Researcher: This site on a DUF1428 domain-containing protein from Pseudomonadota mixes greasy phenylalanines and methionines with charged side chains. How can a nanobody cover the former without stranding the latter?

The target: MSERTGLLRPCSCTTREEHCHYVDGFLLAVPKDRLDDYKQIAEAAAGLFMEWGATSYMEAVADDVPYGELTSFPRAVMAKDDEVVIFSYITYPSKAVRDAAQKKMMENERMKPMMEDMPFDGKRMIFGGFKAIVER

The starting nanobody: QVQLQESGGGLVQAGGSLRLSCAGSGRTEDLLEMAWFRQAPGKEREFVSSIRSFFGIKVYRDSVKGRFTIARDNAANAVYLQMNSLKPEDTAVYYCAAGEYQNLFDYWGQGTQVTVSS

In silico complex, binder last:
Amino acid sequence: MSERTGLLRPCSCTTREEHCHYVDGFLLAVPKDRLDDYKQIAEAAAGLFMEWGATSYMEAVADDVPYGELTSFPRAVMAKDDEVVIFSYITYPSKAVRDAAQKKMMENERMKPMMEDMPFDGKRMIFGGFKAIVER
Amino acid sequence: QVQLQESGGGLVQAGGSLRLSCAGSGRTEDLLEMAWFRQAPGKEREFVSSIRSFFGIKVYRDSVKGRFTIARDNAANAVYLQMNSLKPEDTAVYYCAAGEYQNLFDYWGQGTQVTVSS
């Protein structure tokens, strides 16, 4: 039975985490004229994280994202007029898999040249780890 | 608990280089970010550079970008700051800091003096 045709496997993380994904979430601002550079770095990183056990990898650029008056995605990362907001996530079958993948990324030699000139201001990037509570 | 110990400070001529080291001991596996700060006499302590466990993302104060390079050696539980093209304005006590959360530093070293003479 697939998740799309019948009973979905619920992600209820009240007592057990065996079926709950772990998620790294990211929000960052990328200069509009560096977006292609960012995409190349993200593509390379996606390949490695999937190899290391991630279940999905997503990079999304803001399209219909209002500035708002109090809070918003652009405000959260202090996006400048010449930047676009990127919303990204990586999912993993468990926190243990996520922690191991992060360690491999820290030790990885293949990405180091690309990481020397990151096409965004790391001071304004925010990220964190999340436990899935609903998943379909 | 985490303990941090800096080394590598000293006196250097303008245009010269120094490499600072920060050795961590204790429970270092939960650290999300390790950083260097500096404080000149009579001034507030200021951020210099950090490296995050996630992706190894490196962050630099604008005034040192291109001159300073931060690196982390997880096997040695250490972080380094390679400082090139030093200027008299870089004179300060340099502190190693670490934390379990982004931009929050609960652990601090004792500091190491860097003096750049003209």

Modeller: The start has no convincing modelled pose. All structures and binding outcomes here are computed, with no experiment behind them. Numbering runs sequentially along each chain, without an antibody scheme. Substitutions are always in the binder, and each round is compared with the parent, the best design so far.

Researcher: The first round combines S50E, R52I and F54W in CDR2, where the old residues have no reliable contacts. Does this strengthen binding?

Modeller: Yes, predicted binding strengthens greatly, and this becomes the parent. Binder Glu50 forms a salt bridge with target Lys123, Ile52 rests on target Gly122 and Phe127, and Trp54 nestles among target Phe26, Phe49, Gln102, Met105 and Met106. Charge pairing and nonpolar burial plausibly cooperate, but their shares cannot be separated.

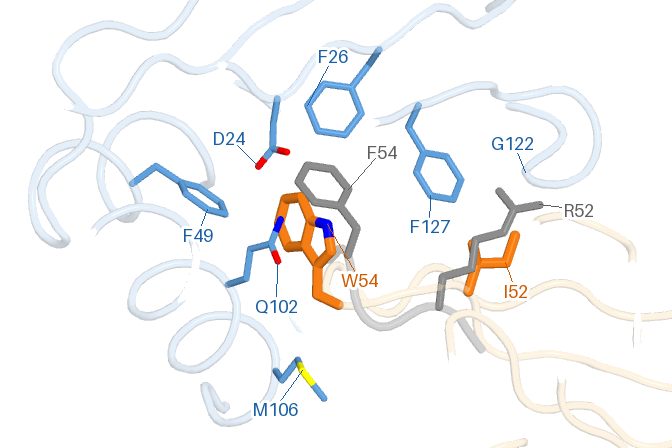
F54W and R52I near target Phe26, Phe49, Gln102, Met106, Gly122 and Phe127, with old side chains gray, new ones orange and target residues blue. Dashes in these pictures mark polar contacts in a single prediction; the text goes by what most predictions agree on, which may be fewer bonds.

Researcher: F55S replaces a CDR2 ring lying against target Phe26, Met125 and Phe127. Is it enhancing, neutral or detrimental?

Modeller: Strongly detrimental in the prediction, leaving no trustworthy pose. Small, polar serine probably cannot cover that hydrophobic patch.

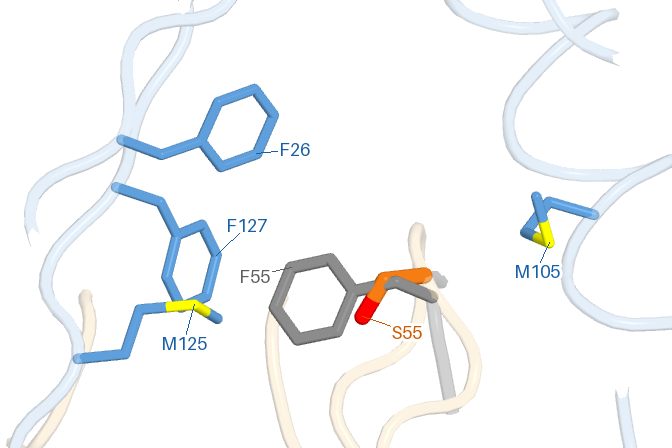
F55S beside target Phe26, Met125 and Phe127.

Researcher: W54D replaces the indole among target Phe26, Phe49, Gln102, Met105 and Met106. Does the variant retain less affinity than the parent?

Modeller: Yes, far less is predicted, and the pose becomes uncertain. Aspartate likely sacrifices packing while bringing a charge into mostly nonpolar surroundings.

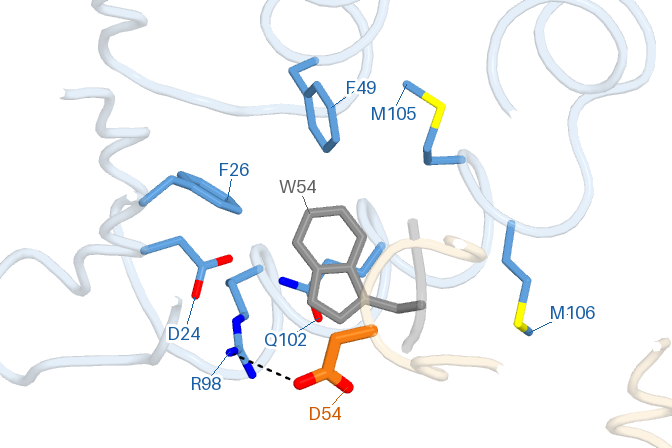
W54D amid target Phe26, Phe49, Gln102, Met105 and Met106.

Researcher: The binder's own Gln102, in CDR3, hydrogen-bonds to the backbone of target Met125 and leans on target Phe127. How would you characterise Q102I?

Modeller: Predicted binding is severely impaired, with no dependable pose. Isoleucine's side chain cannot hydrogen-bond, which suggests the amide helps anchor this loop.

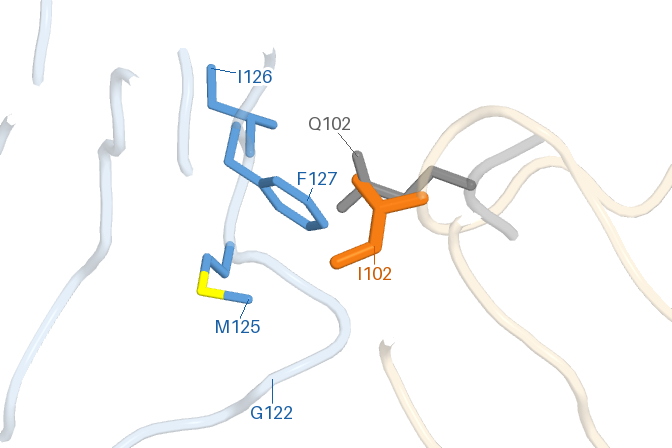
Q102I near target Gly122, Met125 and Phe127.

Researcher: Q102M changes that same glutamine, together with L32V in CDR1, where leucine touches target Phe127. Does the pair strengthen binding?

Modeller: No, modelled binding gets much weaker. Both new residues reach target Phe127, but the hydrogen bond is gone, and binder Trp54 trades target Met105 and Met106 for Phe127. The missing amide is a suspect, though valine may contribute.

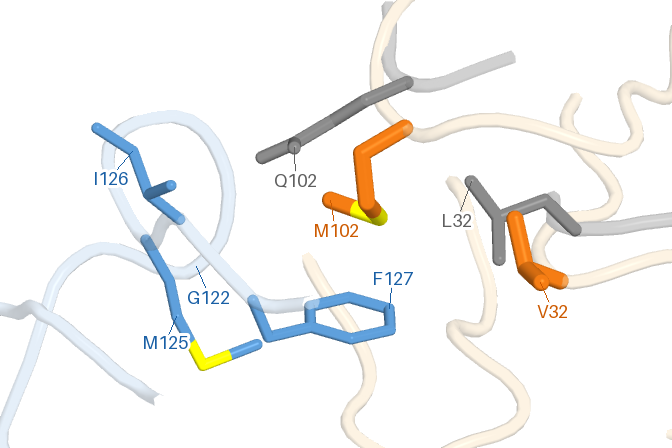
Q102M and L32V near target Met125 and Phe127.

Researcher: W54F changes the indole in its aromatic and methionine pocket, while K58L replaces a CDR2 lysine salt-bridged to target Glu116. How do you classify them?

Modeller: Detrimental to predicted affinity. Binder Phe54 keeps target Phe26, Phe49 and Gln102 and adds Asp24 and Phe127, but misses both methionines. Binder Leu58 only grazes target Met115 and Glu116. Either the smaller ring or the lost charge pair could be responsible.

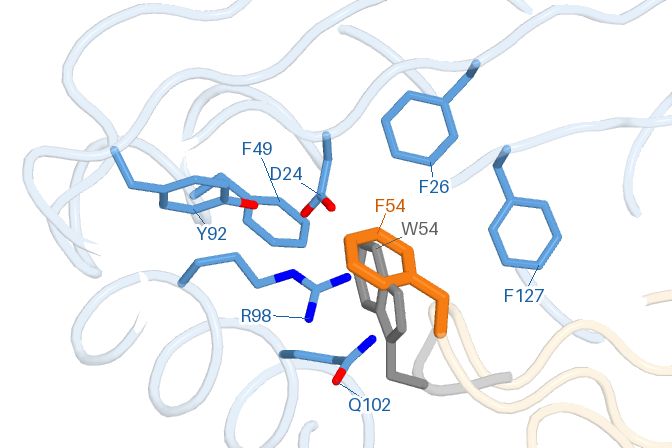
W54F among target Asp24, Phe26, Phe49, Gln102 and Phe127.

Researcher: Take L32Q, W54F and F55P, whose old residues together cover target Phe127, Met125 and the tryptophan's pocket. Is less affinity retained?

Modeller: Yes, much less by computation, and no credible pose emerges. Hydrophobic surface shrinks and proline may distort CDR2, but no single cause stands out.

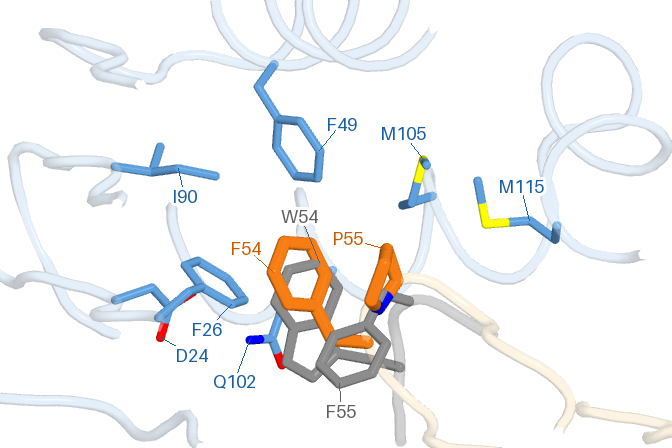
W54F and F55P near target Phe26, Phe49, Gln102 and Met105.

Researcher: In CDR2, binder Glu50 pairs with target Lys123, Ile57 contacts target Met118, Phe120 and Met125, and Val59 meets target Gly122 and Lys123. What is the outcome of E50Y, I57M and V59Y together?

Modeller: Badly impaired binding is expected, without a reliable pose. The salt bridge can no longer form, and two tyrosines might crowd target Lys123. The parent stands.

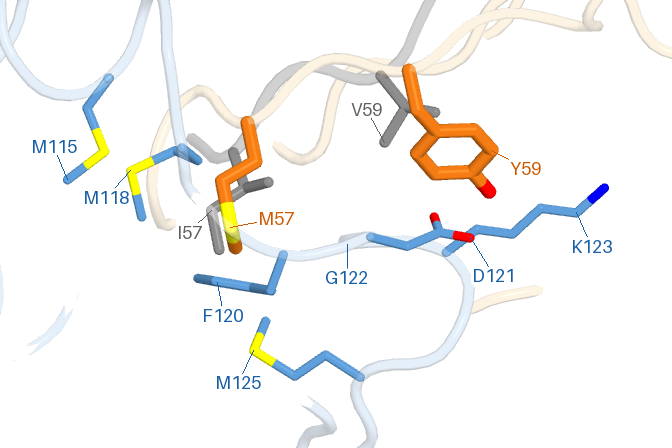
I57M and V59Y near target Met118, Phe120, Gly122, Lys123 and Met125.

Researcher: L32M and F55I alter two residues touching target Phe127, the latter also touching Phe26 and Met125. Do they strengthen binding?

Modeller: Yes, predicted binding strengthens, and both are carried forward. Binder Ile55 keeps target Phe26 and Phe127, Met32 brushes target Met106, and Lys58 gains packing against target Met115. Position 55 apparently can do without a ring if it keeps hydrophobic bulk, though neither substitution earns the credit alone.

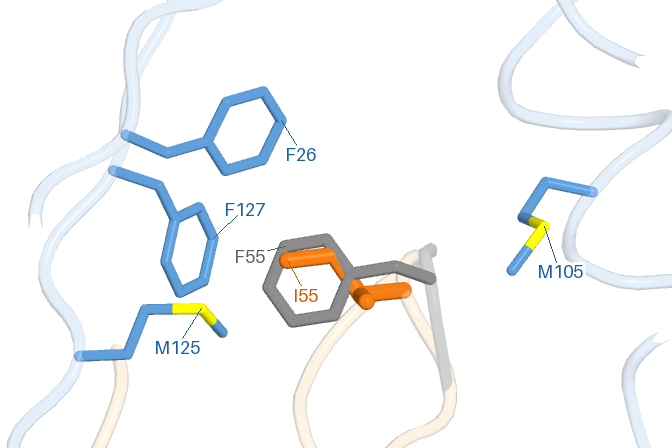
F55I beside target Phe26, Met125 and Phe127.

Researcher: Consider M32Y with W54F. The methionine lightly touches target Met106, and the tryptophan still occupies its pocket. Enhancing, neutral or detrimental?

Modeller: Markedly detrimental, as modelled. Binder Tyr32 finds no lasting partner, Phe54 loses target Phe49, Met105 and Met106, and Lys58 loses its backbone hydrogen bond to target Met115. CDR2 may be seated less well.

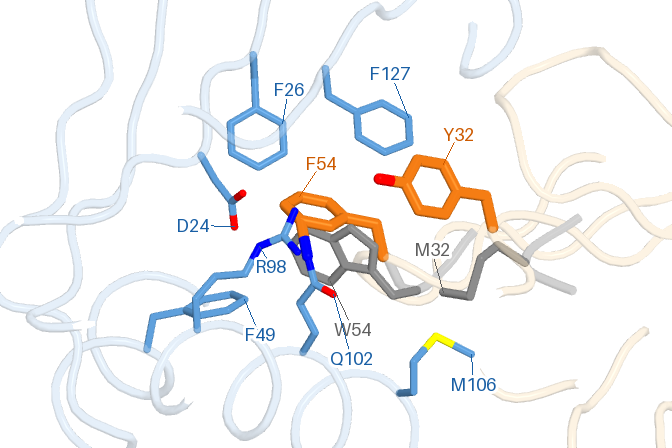
W54F and M32Y near target Phe26, Phe49, Met106 and Phe127.

Researcher: E100K reverses a CDR3 charge that has no stable target contact. Does it retain less affinity?

Modeller: No, it is predicted to hold more, and becomes the parent. Binder Lys100 has no stable partner either, so contacts do not explain the gain. Longer-range attraction to target acids is only a possibility.

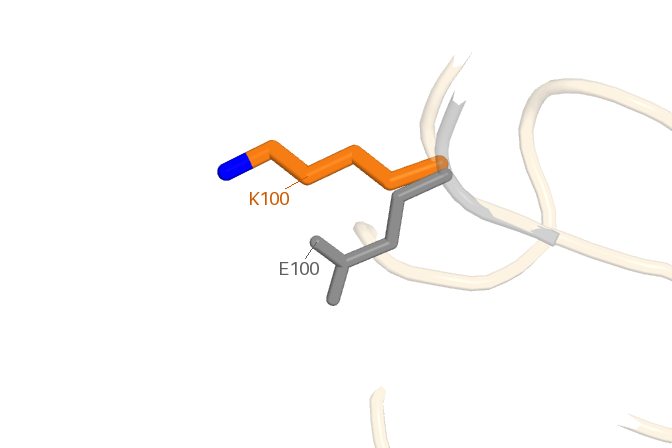
E100K, with no target residue close enough to draw.

Researcher: G56L adds a side chain to a CDR2 glycine that just skims target Met115. How would you characterise it?

Modeller: Impaired binding is predicted. Binder Leu56 reaches target Met106, but Lys58 loses its backbone bond to target Met115, and Tyr60 its packing on target Glu116. Glycine's size or flexibility may let the neighbouring segment settle.

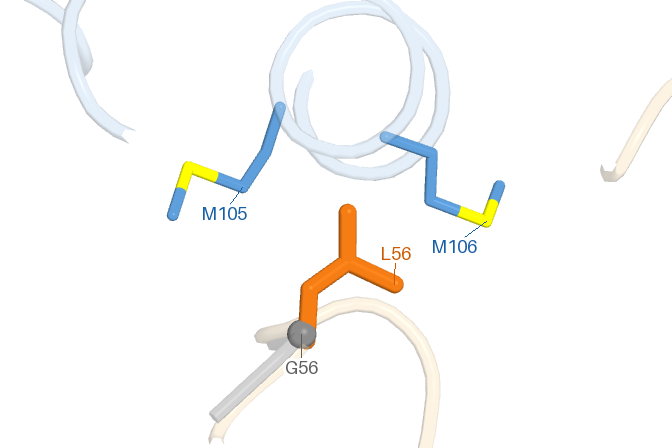
G56L near target Met105 and Met106.

Researcher: Now Q102M alone. In this parent, the glutamine hydrogen-bonds to the backbones of target Gly122 and Met125 and contacts Phe127. Does binding strengthen?

Modeller: No, computed binding gets weaker. Binder Met102 makes only glancing contact with target Gly122, Lys123 and Phe127. Methionine has similar reach but no amide, which again points to hydrogen bonding.

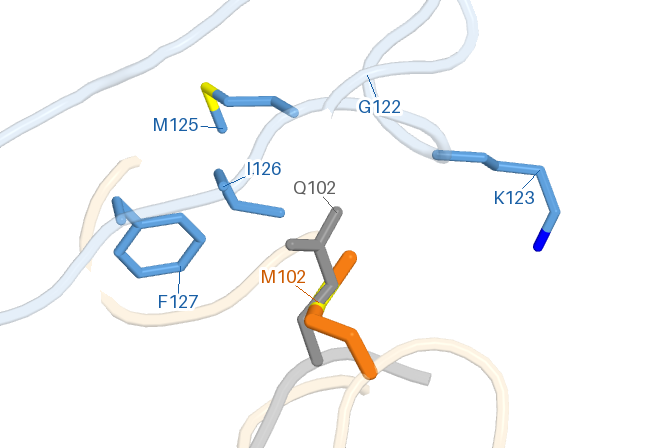
Q102M near target Gly122, Lys123, Met125 and Phe127.

Researcher: G56F and Q102S replace the glycine by target Met115 and that backbone-bonded glutamine. How do you classify the combination?

Modeller: Heavily detrimental in the prediction. Binder Phe56 spreads over target Met105, Met106, Asn108, Met111, Lys112 and Met115, yet Ile55 leaves target Phe26 and Phe127. Binder Ser102 hardly reaches target Met125 and Phe127. Likely the ring displaces CDR2, serine is too short, or both.

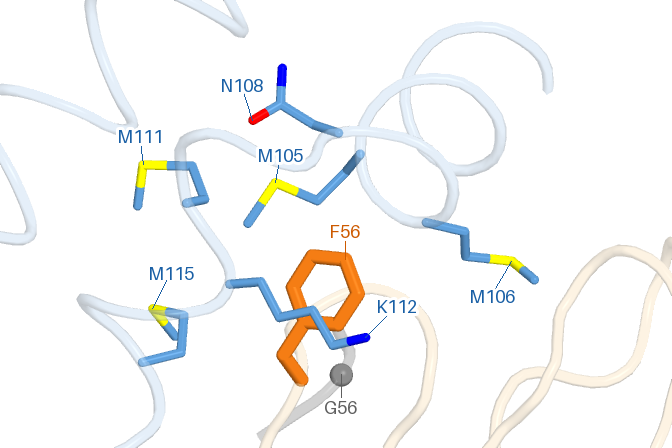
G56F among target Met105, Met106, Met111, Lys112 and Met115.

Researcher: W54F by itself replaces the indole spanning target Phe26, Phe49, Gln102, Met105 and Met106. Is less affinity retained?

Modeller: Yes, far less is expected. Binder Phe54 keeps target Phe26 and Gln102 and shifts toward Phe127, which binder Ser53 and Ile55 no longer touch. This isolates the tryptophan's value: its larger ring system probably bridges the pocket and holds its neighbours in place.

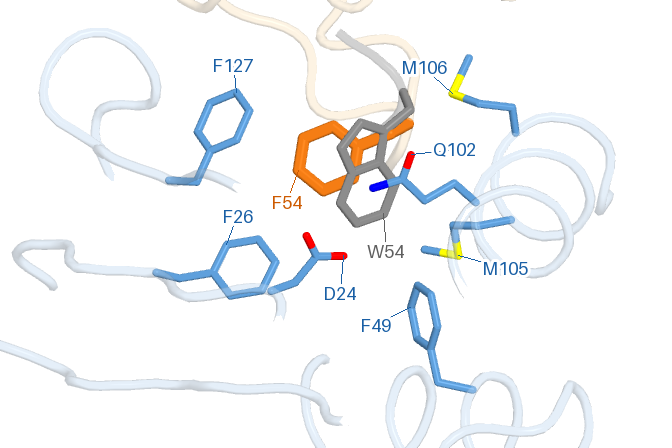
W54F amid target Phe26, Phe49, Gln102, Met105, Met106 and Phe127.

Researcher: Which design is best overall?

Modeller: The one carrying L32M, S50E, R52I, F54W, F55I and E100K. Its predicted binding is far better than the start's, with moderate confidence in the interface.

Its sequence: QVQLQESGGGLVQAGGSLRLSCAGSGRTEDLMEMAWFRQAPGKEREFVSEIISWIGIKVYRDSVKGRFTIARDNAANAVYLQMNSLKPEDTAVYYCAAGKYQNLFDYWGQGTQVTVSS

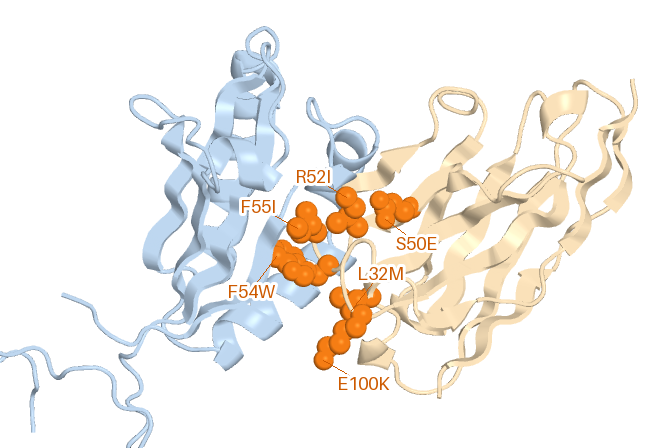
The whole final complex, with the target pale blue, the binder pale orange and side chains differing from the start as orange spheres.

Researcher: What does this target want from a binder?

Modeller: The predictions favor a hydrophobic CDR2 with polar anchors around it. The clearest preferences are tryptophan at binder position 54, reaching target Phe26, Phe49, Met105 and Met106; a sizeable nonpolar residue at 55; glycine at 56; and glutamine at 102, bonding to the target backbone.

Binder Ile52 and Ile57 extend the nonpolar cover, while Glu50 and Lys58 pair with target Lys123 and Glu116. These and Met32 are changed only in combinations, so their individual worth is less certain. Lysine beats glutamate at 100 for unclear reasons.

The predictions argue against shrinking or charging position 54, serine at 55, bulk at 56 and removing the amide at 102. Extra hydrophobic contact seems a poor trade when it costs a backbone hydrogen bond.